Interviewer: How does a binder grip a site where greasy side chains sit among amides and charges? It has to cover the nonpolar parts without stranding polar groups away from water. Here the target is a bacterial VapC45 PIN like domain-containing protein, and the binder is a nanobody.

The target sequence is: MKKLLFDENISQRLVEFVNRESRLVEMAHIRQRGWSGLPDNQWIPKATQQGFVIVTGDRNETTRGYTTADLKAMGARVILLGQFWDHLGRWERAKWLVNHIEAIVNLANGMPNGTVYLVNKRGKHRAL

The starting nanobody is: EVQLVESGGGLVQAGGSLRLSCVASGISIRGSINAWYRQPPGNERDWVATIVLGFLNYADSVKGRFTVSRDNAKNTLYLQMNSLEPEDTATYYCWDSKGSIWGQGTLVTVSS

Folding the sequences together gives this model.
Amino acid sequence: MKKLLFDENISQRLVEFVNRESRLVEMAHIRQRGWSGLPDNQWIPKATQQGFVIVTGDRNETTRGYTTADLKAMGARVILLGQFWDHLGRWERAKWLVNHIEAIVNLANGMPNGTVYLVNKRGKHRAL
Amino acid sequence: EVQLVESGGGLVQAGGSLRLSCVASGISIRGSINAWYRQPPGNERDWVATIVLGFLNYADSVKGRFTVSRDNAKNTLYLQMNSLEPEDTATYYCWDSKGSIWGQGTLVTVSS
């Protein structure tokens, strides 16, 4: 069973709505898990061990201290929403996620461990 | 000078075991993300196993057969491989996050 874990820069309320209404896979939020205060090198391997595919907005790697290579080496499966995400307002983020959640789930179902995909505004992906 | 050196590869029959070692020099692996990868002949390098903090994570294809471990005093990463199958044939590489570096690889050949 594939399941998704959403990071802080995706609204918890939006994730709860999409999870409930779409009924595609289990979708959880880092806040629901009580993991919001944990360092990345703790919660990411933990999420990986529990079988999550992580969905998060694009990050400045230097600010977080972990590179794409580090994420891959943790064995994580990560779907990064590109920089477009930071430029969307709240309503546009909701519309985008609703419109693309099926594609995200399909992408997640095929992801090997140690894979990072970047997803653009049109919902297309490339491996990093 | 930072360096990782893998050893312990060789020819083994299906069902057999091998233990790979990766000795780090020039950097301490304590607290690093340490990983094993493998590259089967003619294919891309695939993630195999990771040790980070207290977490051990494994690719589905090796769960229950392979065990990653680390000896900080010897600055060495290990991969214990049991119940080997021909599909495990590959060059095995270790990786360390602090150095962002790979070893040169050690070849494992599993014959039927």

Designer: Every structure and every effect on binding here is computed, not measured. Numbering runs sequentially along each chain, without an antibody scheme.

The site is largely helical. The nanobody's CDR2 lies along the target's stretch from Asn41 to Gln49. A second target patch, including Ala73 and Met74, meets the binder's Ile33 and Ala35 in CDR1, Trp47 in the framework, Thr50 in CDR2 and Trp95 in CDR3.

Interviewer: With F55E and Y58L in CDR2, does the binder hold onto the target as well as before?

Designer: No, it is predicted to hold on far less well, with no reliable placement. The binder's Phe55 rests against the target's Gln42, Pro45 and Lys46. Glutamate might pair with that lysine, but it gives up a broad nonpolar face. The binder's Tyr58 has no lasting contact, though either change could be responsible.

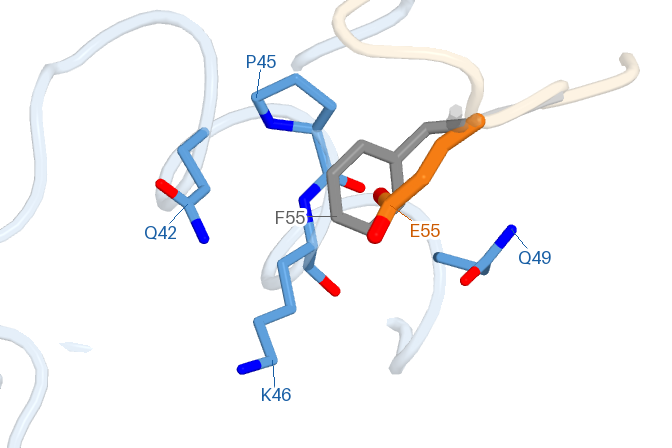
F55E is overlaid on the earlier pose near the target's Gln42, Pro45, Lys46 and Gln49, with the old side chain gray, the new one orange and target residues blue. Dashes in these pictures mark polar contacts in a single prediction; only those that persist from model to model count as bonds in the text.

Interviewer: Does a variant with N57K and Y58L retain, exceed or fall short of the starting design's binding?

Designer: It falls far short in the prediction, and its pose is uncertain. The binder's Asn57, in CDR2, hydrogen-bonds to the backbone of the target's Pro45 and Gln49 and touches Thr48. A long, charged lysine may fit badly there, but Y58L appears in both variants so far and could be the cause.

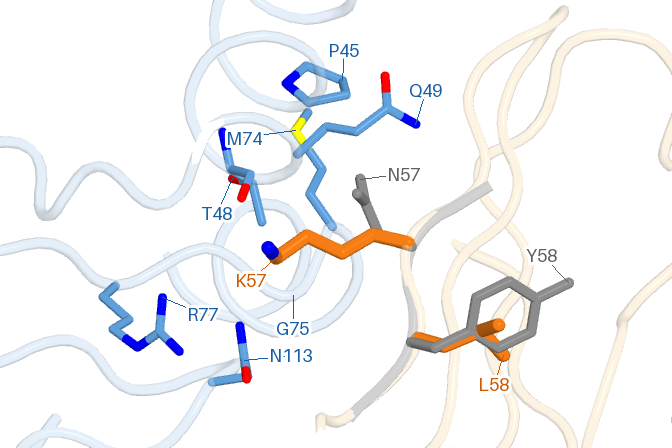
N57K and Y58L are overlaid on the earlier pose near the target's Pro45, Thr48, Gln49 and Arg77.

Interviewer: After L53S and N57V, both in CDR2, does it bind more or less avidly?

Designer: More avidly, the prediction suggests, so this becomes the running best. The binder's Leu53 leans on the target's Asn41 and Gln42, whereas serine hydrogen-bonds to Asn41, a natural match for an amide. The binder's Val57 gives up asparagine's hydrogen bonds and nestles against the target's Pro45, Thr48 and Gln49. Either change, or both, may supply the gain.

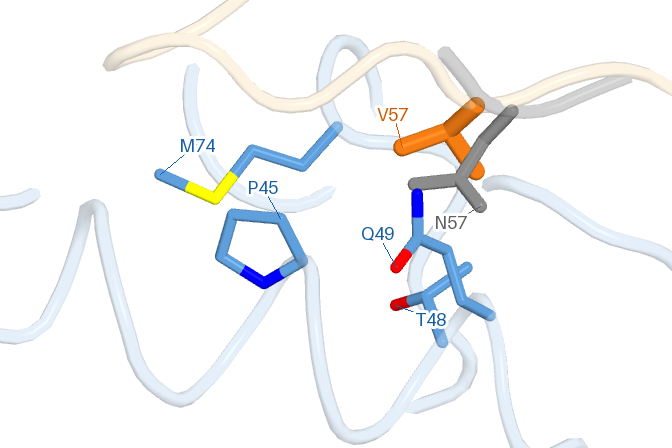
N57V is shown with the target's Pro45, Thr48, Gln49 and Met74.

Interviewer: Does T50W leave the affinity of the running best intact?

Designer: No, predicted affinity drops steeply, and no convincing pose emerges. The binder's Thr50 touches the target's Ala73 and hydrogen-bonds to its backbone. Tryptophan removes the hydroxyl and adds a large double ring, probably too much where the chains approach so closely.

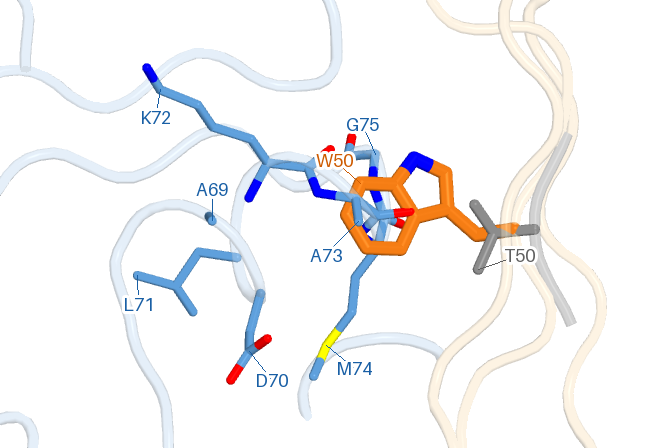
T50W is overlaid on the earlier pose beside target residues Ala69 through Gly75.

Interviewer: With A35P in CDR1, does it hold on as well as before?

Designer: Yes, and better, by prediction, so proline is carried forward. In the running best, the binder's Ala35 only grazes the target's Ala73, while proline sits firmly against it. The compact nonpolar ring plausibly fills a small gap and may stiffen the backbone. That apparently outweighs lost contacts from the binder's Trp47 to the target's Met74, and from its Val57 to the target's Pro45.

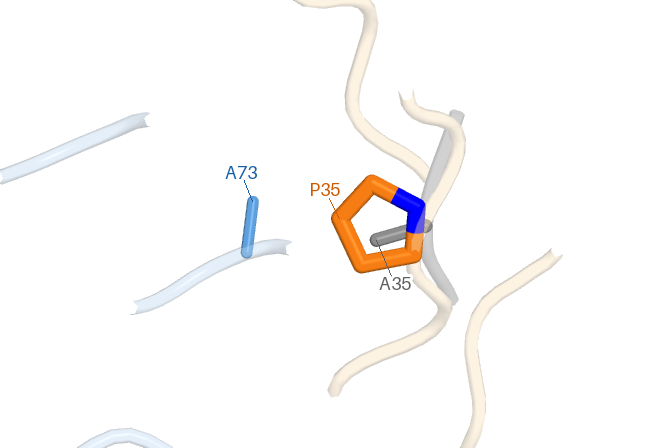
A35P is shown beside the target's Ala73.

Interviewer: Does Y58F retain, exceed or fall short of the binding of the running best?

Designer: It retains about the same predicted binding, and tyrosine stays. Neither ring at this binder position keeps in touch with the target, so the hydroxyl seems dispensable. Whether the ring itself matters remains open.

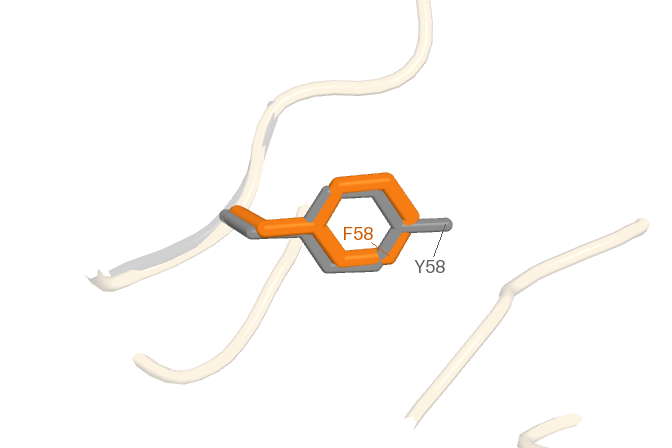
Y58F is shown with no target residue close enough to draw.

Interviewer: After P35D in CDR1 and L56T in CDR2, is binding more or less avid?

Designer: Much less avid in the prediction, with no trustworthy pose. Aspartate replaces the binder's Pro35 with a charge facing the target's Ala73, whose methyl group cannot compensate for lost water. The binder's Leu56 bonds to the target's Gln49 through its backbone, which threonine could do in principle. I suspect aspartate, but the changes aren't separated.

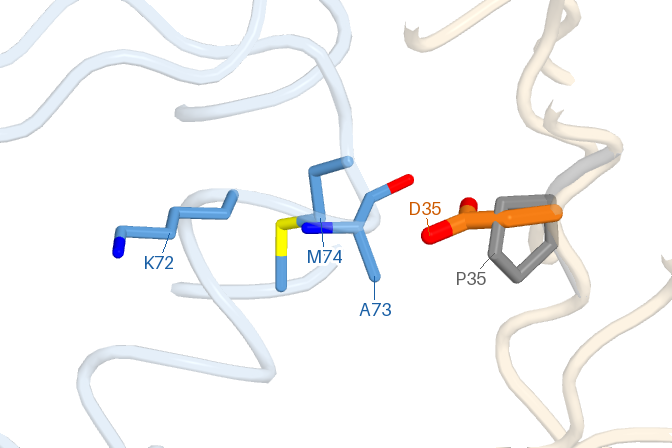
P35D is overlaid on the earlier pose near the target's Lys72, Ala73 and Met74.

Interviewer: Do I33L in CDR1 and L56A in CDR2 leave affinity intact?

Designer: No, computed affinity falls sharply. The binder's Ile33 contacts the target's Tyr66, Asp70, Ala73 and Met74, and leucine, branching differently, misses Tyr66. The binder's Ala56 loses the backbone hydrogen bond and scarcely reaches the target's Gln49. The binder's Ser53 also loses a bond to the target's Asn41 backbone. Both changes may unsettle the fit.

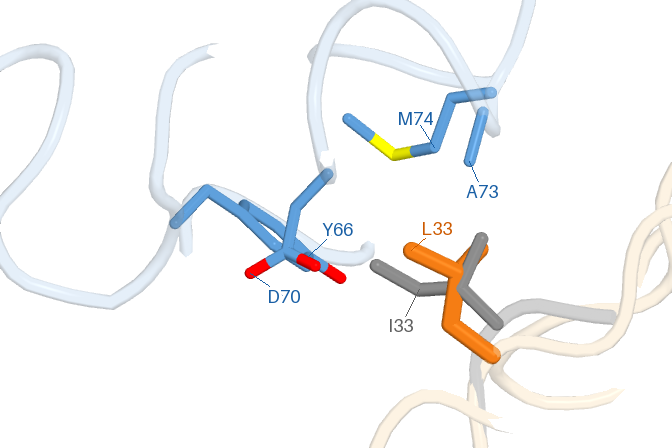
I33L is shown with the target's Tyr66, Asp70, Ala73 and Met74.

Interviewer: With L56Q alone, does it hold on as well as before?

Designer: Yes, about as well, according to the model, and the running best keeps leucine. The binder's Gln56 makes the same backbone hydrogen bond to the target's Gln49. Since the contact uses the main chain, a long polar side chain can apparently substitute for a greasy one.

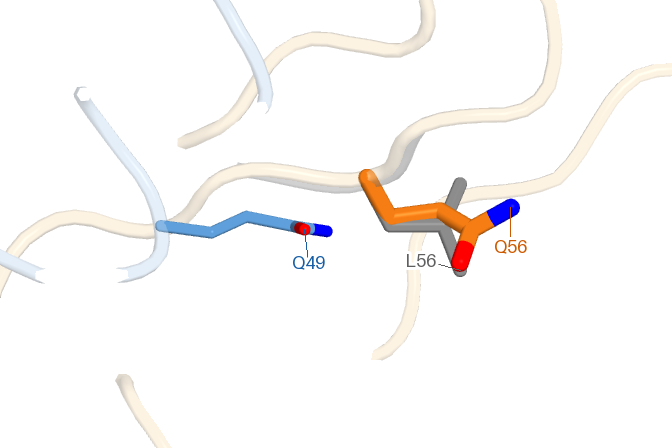
L56Q is shown beside the target's Gln49.

Interviewer: Does N34V in CDR1 with A59L in CDR2 retain, exceed or fall short of the running best?

Designer: It exceeds it in predicted binding, and both changes are kept. Their own contacts don't explain why: binder position 34 has no steady partner, and position 59 only brushes the target's Asn113, before and after. Elsewhere, the binder's Trp47 and Val52 gain contact with the target's Met74, and Val52 also reaches its Asn41. The binder's Thr50 lets go of the target's Ala73. The effect may be an indirect resettling of the interface.

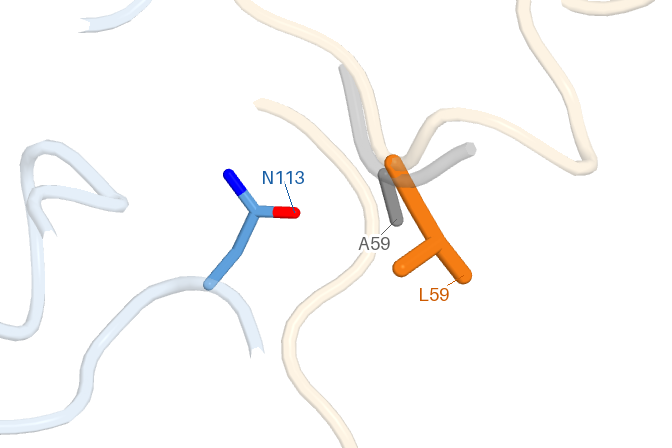
A59L is shown beside the target's Asn113.

Interviewer: After I33V in CDR1 and V52M in CDR2, does it bind more or less avidly?

Designer: Far less avidly, the model suggests, and the pose becomes doubtful. The binder's Ile33 touches the target's Tyr66, Ala73 and Met74, while its Val52 fits among the target's Asn41, Pro45 and Met74. Shortening one could leave a gap, and lengthening the other could crowd it. Both remain nonpolar, so shape probably matters.

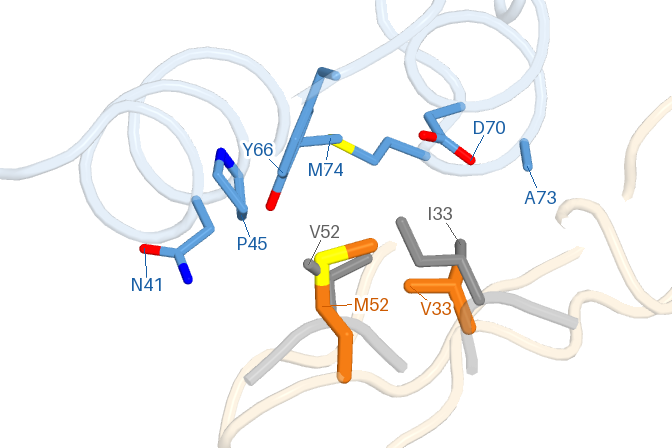
V52M and I33V are shown with the target's Asn41, Pro45, Tyr66, Ala73 and Met74.

Interviewer: Does T50S leave affinity intact?

Designer: Yes, predicted affinity is about the same, and threonine stays. The binder's Thr50 now rests on the target's Met74, and serine trades that for a hydrogen bond to the target's Ala73 backbone. The backbone bond to the target's Gln49 also shifts from the binder's Leu56 to its Tyr58. Either small hydroxyl side chain seems to fit.

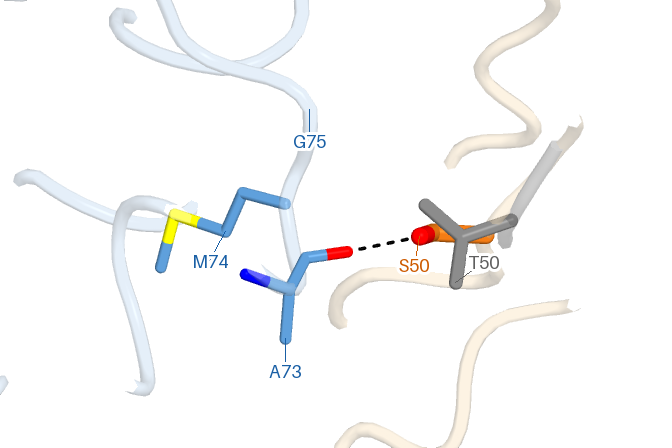
T50S is shown with the target's Ala73, Met74 and Gly75.

Interviewer: With P35Y and V57R, does it hold on as well as before?

Designer: No, the predicted hold is far weaker, without a dependable pose. The binder's Pro35 sits against the target's Ala73, and its Val57 against the target's Thr48. Both replacements are much larger, and arginine brings positive charge near the target's Arg77. Crowding at either spot could explain it.

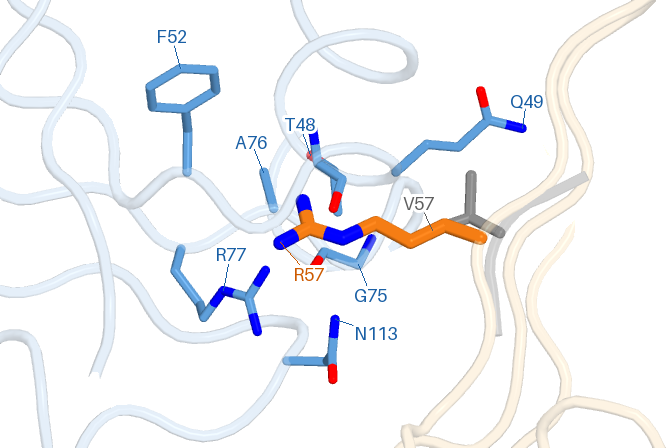
V57R is overlaid on the earlier pose near the target's Thr48, Gln49, Phe52 and Arg77.

Interviewer: Does F55G with Y58A retain, exceed or fall short of the running best?

Designer: It is predicted to fall far short, with no settled placement. Glycine removes the binder's ring that covers the target's Gln42, Pro45, Lys46 and Gln49, and may loosen the loop. Yet every variant without a ring at binder position 58 also fares poorly, so that ring could be supporting the nanobody's own shape.

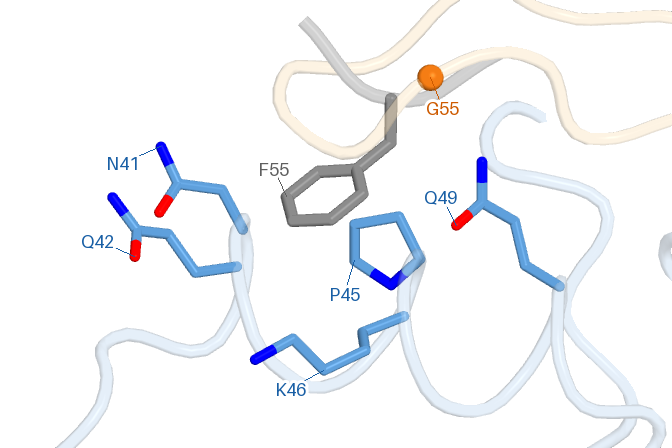
F55G is overlaid on the earlier pose near the target's Gln42, Pro45, Lys46 and Gln49.

Interviewer: After V52H and V57A, is binding more or less avid?

Designer: Much less avid, as modelled. The binder's His52 keeps none of valine's contacts with the target's Asn41, Pro45 and Met74. Its Ala57 leaves the target's Thr48 and only skims Gln49 and Met74. The binder's Ser53 loses its bonds to the target's Asn41 too. Histidine may be too bulky and polar, and alanine too short.

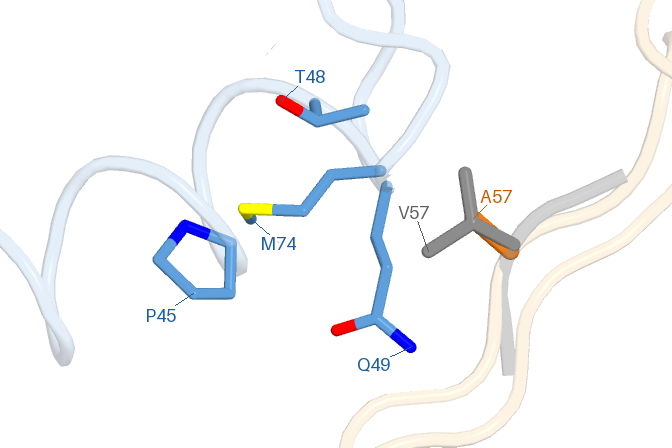
V57A is shown with the target's Pro45, Thr48, Gln49 and Met74.

Interviewer: Do L56Q and V57H leave affinity intact?

Designer: No, predicted affinity drops a long way. The binder's Gln56 keeps the backbone bond to the target's Gln49, and L56Q alone is tolerated in an earlier design, so histidine is the likelier cause. The binder's His57 actually touches more of the target than valine does, reaching Pro45 and Gln49 besides Thr48. But the binder's Val52 loses the target's Asn41 and Met74, and its Ser53 loses a bond to that asparagine. The ring may nudge the loop out of place.

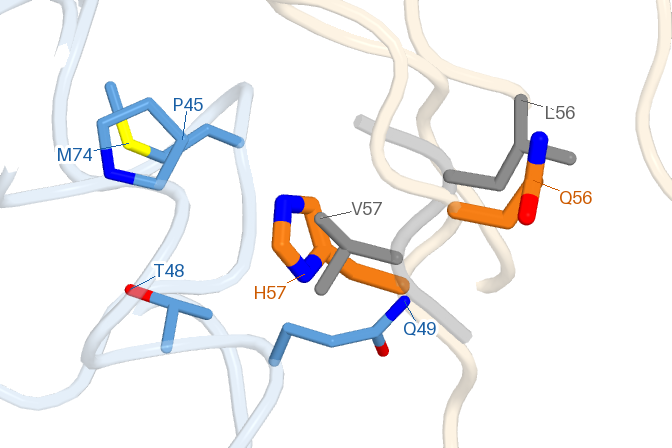
V57H and L56Q are shown with the target's Pro45, Thr48, Gln49 and Met74.

Interviewer: Which design is best overall?

Designer: The one carrying N34V, A35P, L53S, N57V and A59L. Its interface is confidently modelled, and its predicted binding is far better than the start's.

Its sequence is: EVQLVESGGGLVQAGGSLRLSCVASGISIRGSIVPWYRQPPGNERDWVATIVSGFLVYLDSVKGRFTVSRDNAKNTLYLQMNSLEPEDTATYYCWDSKGSIWGQGTLVTVSS

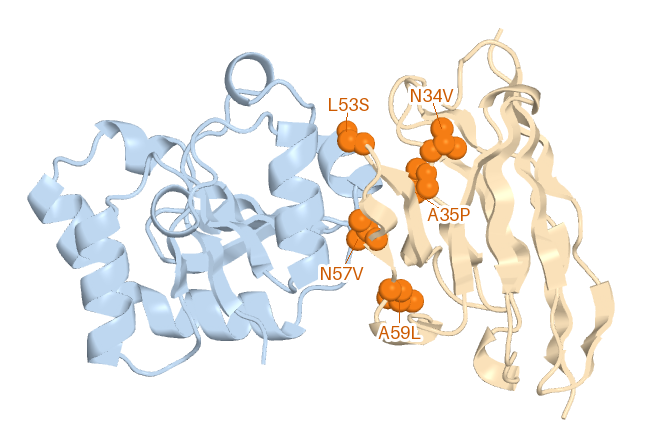
The whole final complex has the target in pale blue and the binder in pale orange, with side chains that differ from the start as orange spheres.

Interviewer: What does this target want from a binder?

Designer: The predictions favor closely fitted nonpolar side chains around the target's Ala73, Met74 and Pro45. The binder supplies Ile33, Pro35, Val52 and Val57, with broad aromatic faces from Trp47, Phe55 and Trp95. Its position 50 suits a small threonine or serine.

Polar partners complete the modelled grip. The binder's Ser53 bonds to the target's Asn41, its backbone at position 56 to the target's Gln49, and its Ser97 and Lys98 to the target's Asp70, the lysine through a salt bridge. The binder's Val34 and Leu59 are favored as a pair, perhaps indirectly.

The predictions argue against tryptophan at binder position 50. Less certainly, since those changes come in pairs, they discourage large or charged side chains at 35 and 57, reshaping 33 or 52, and removing the rings at 55 and 58.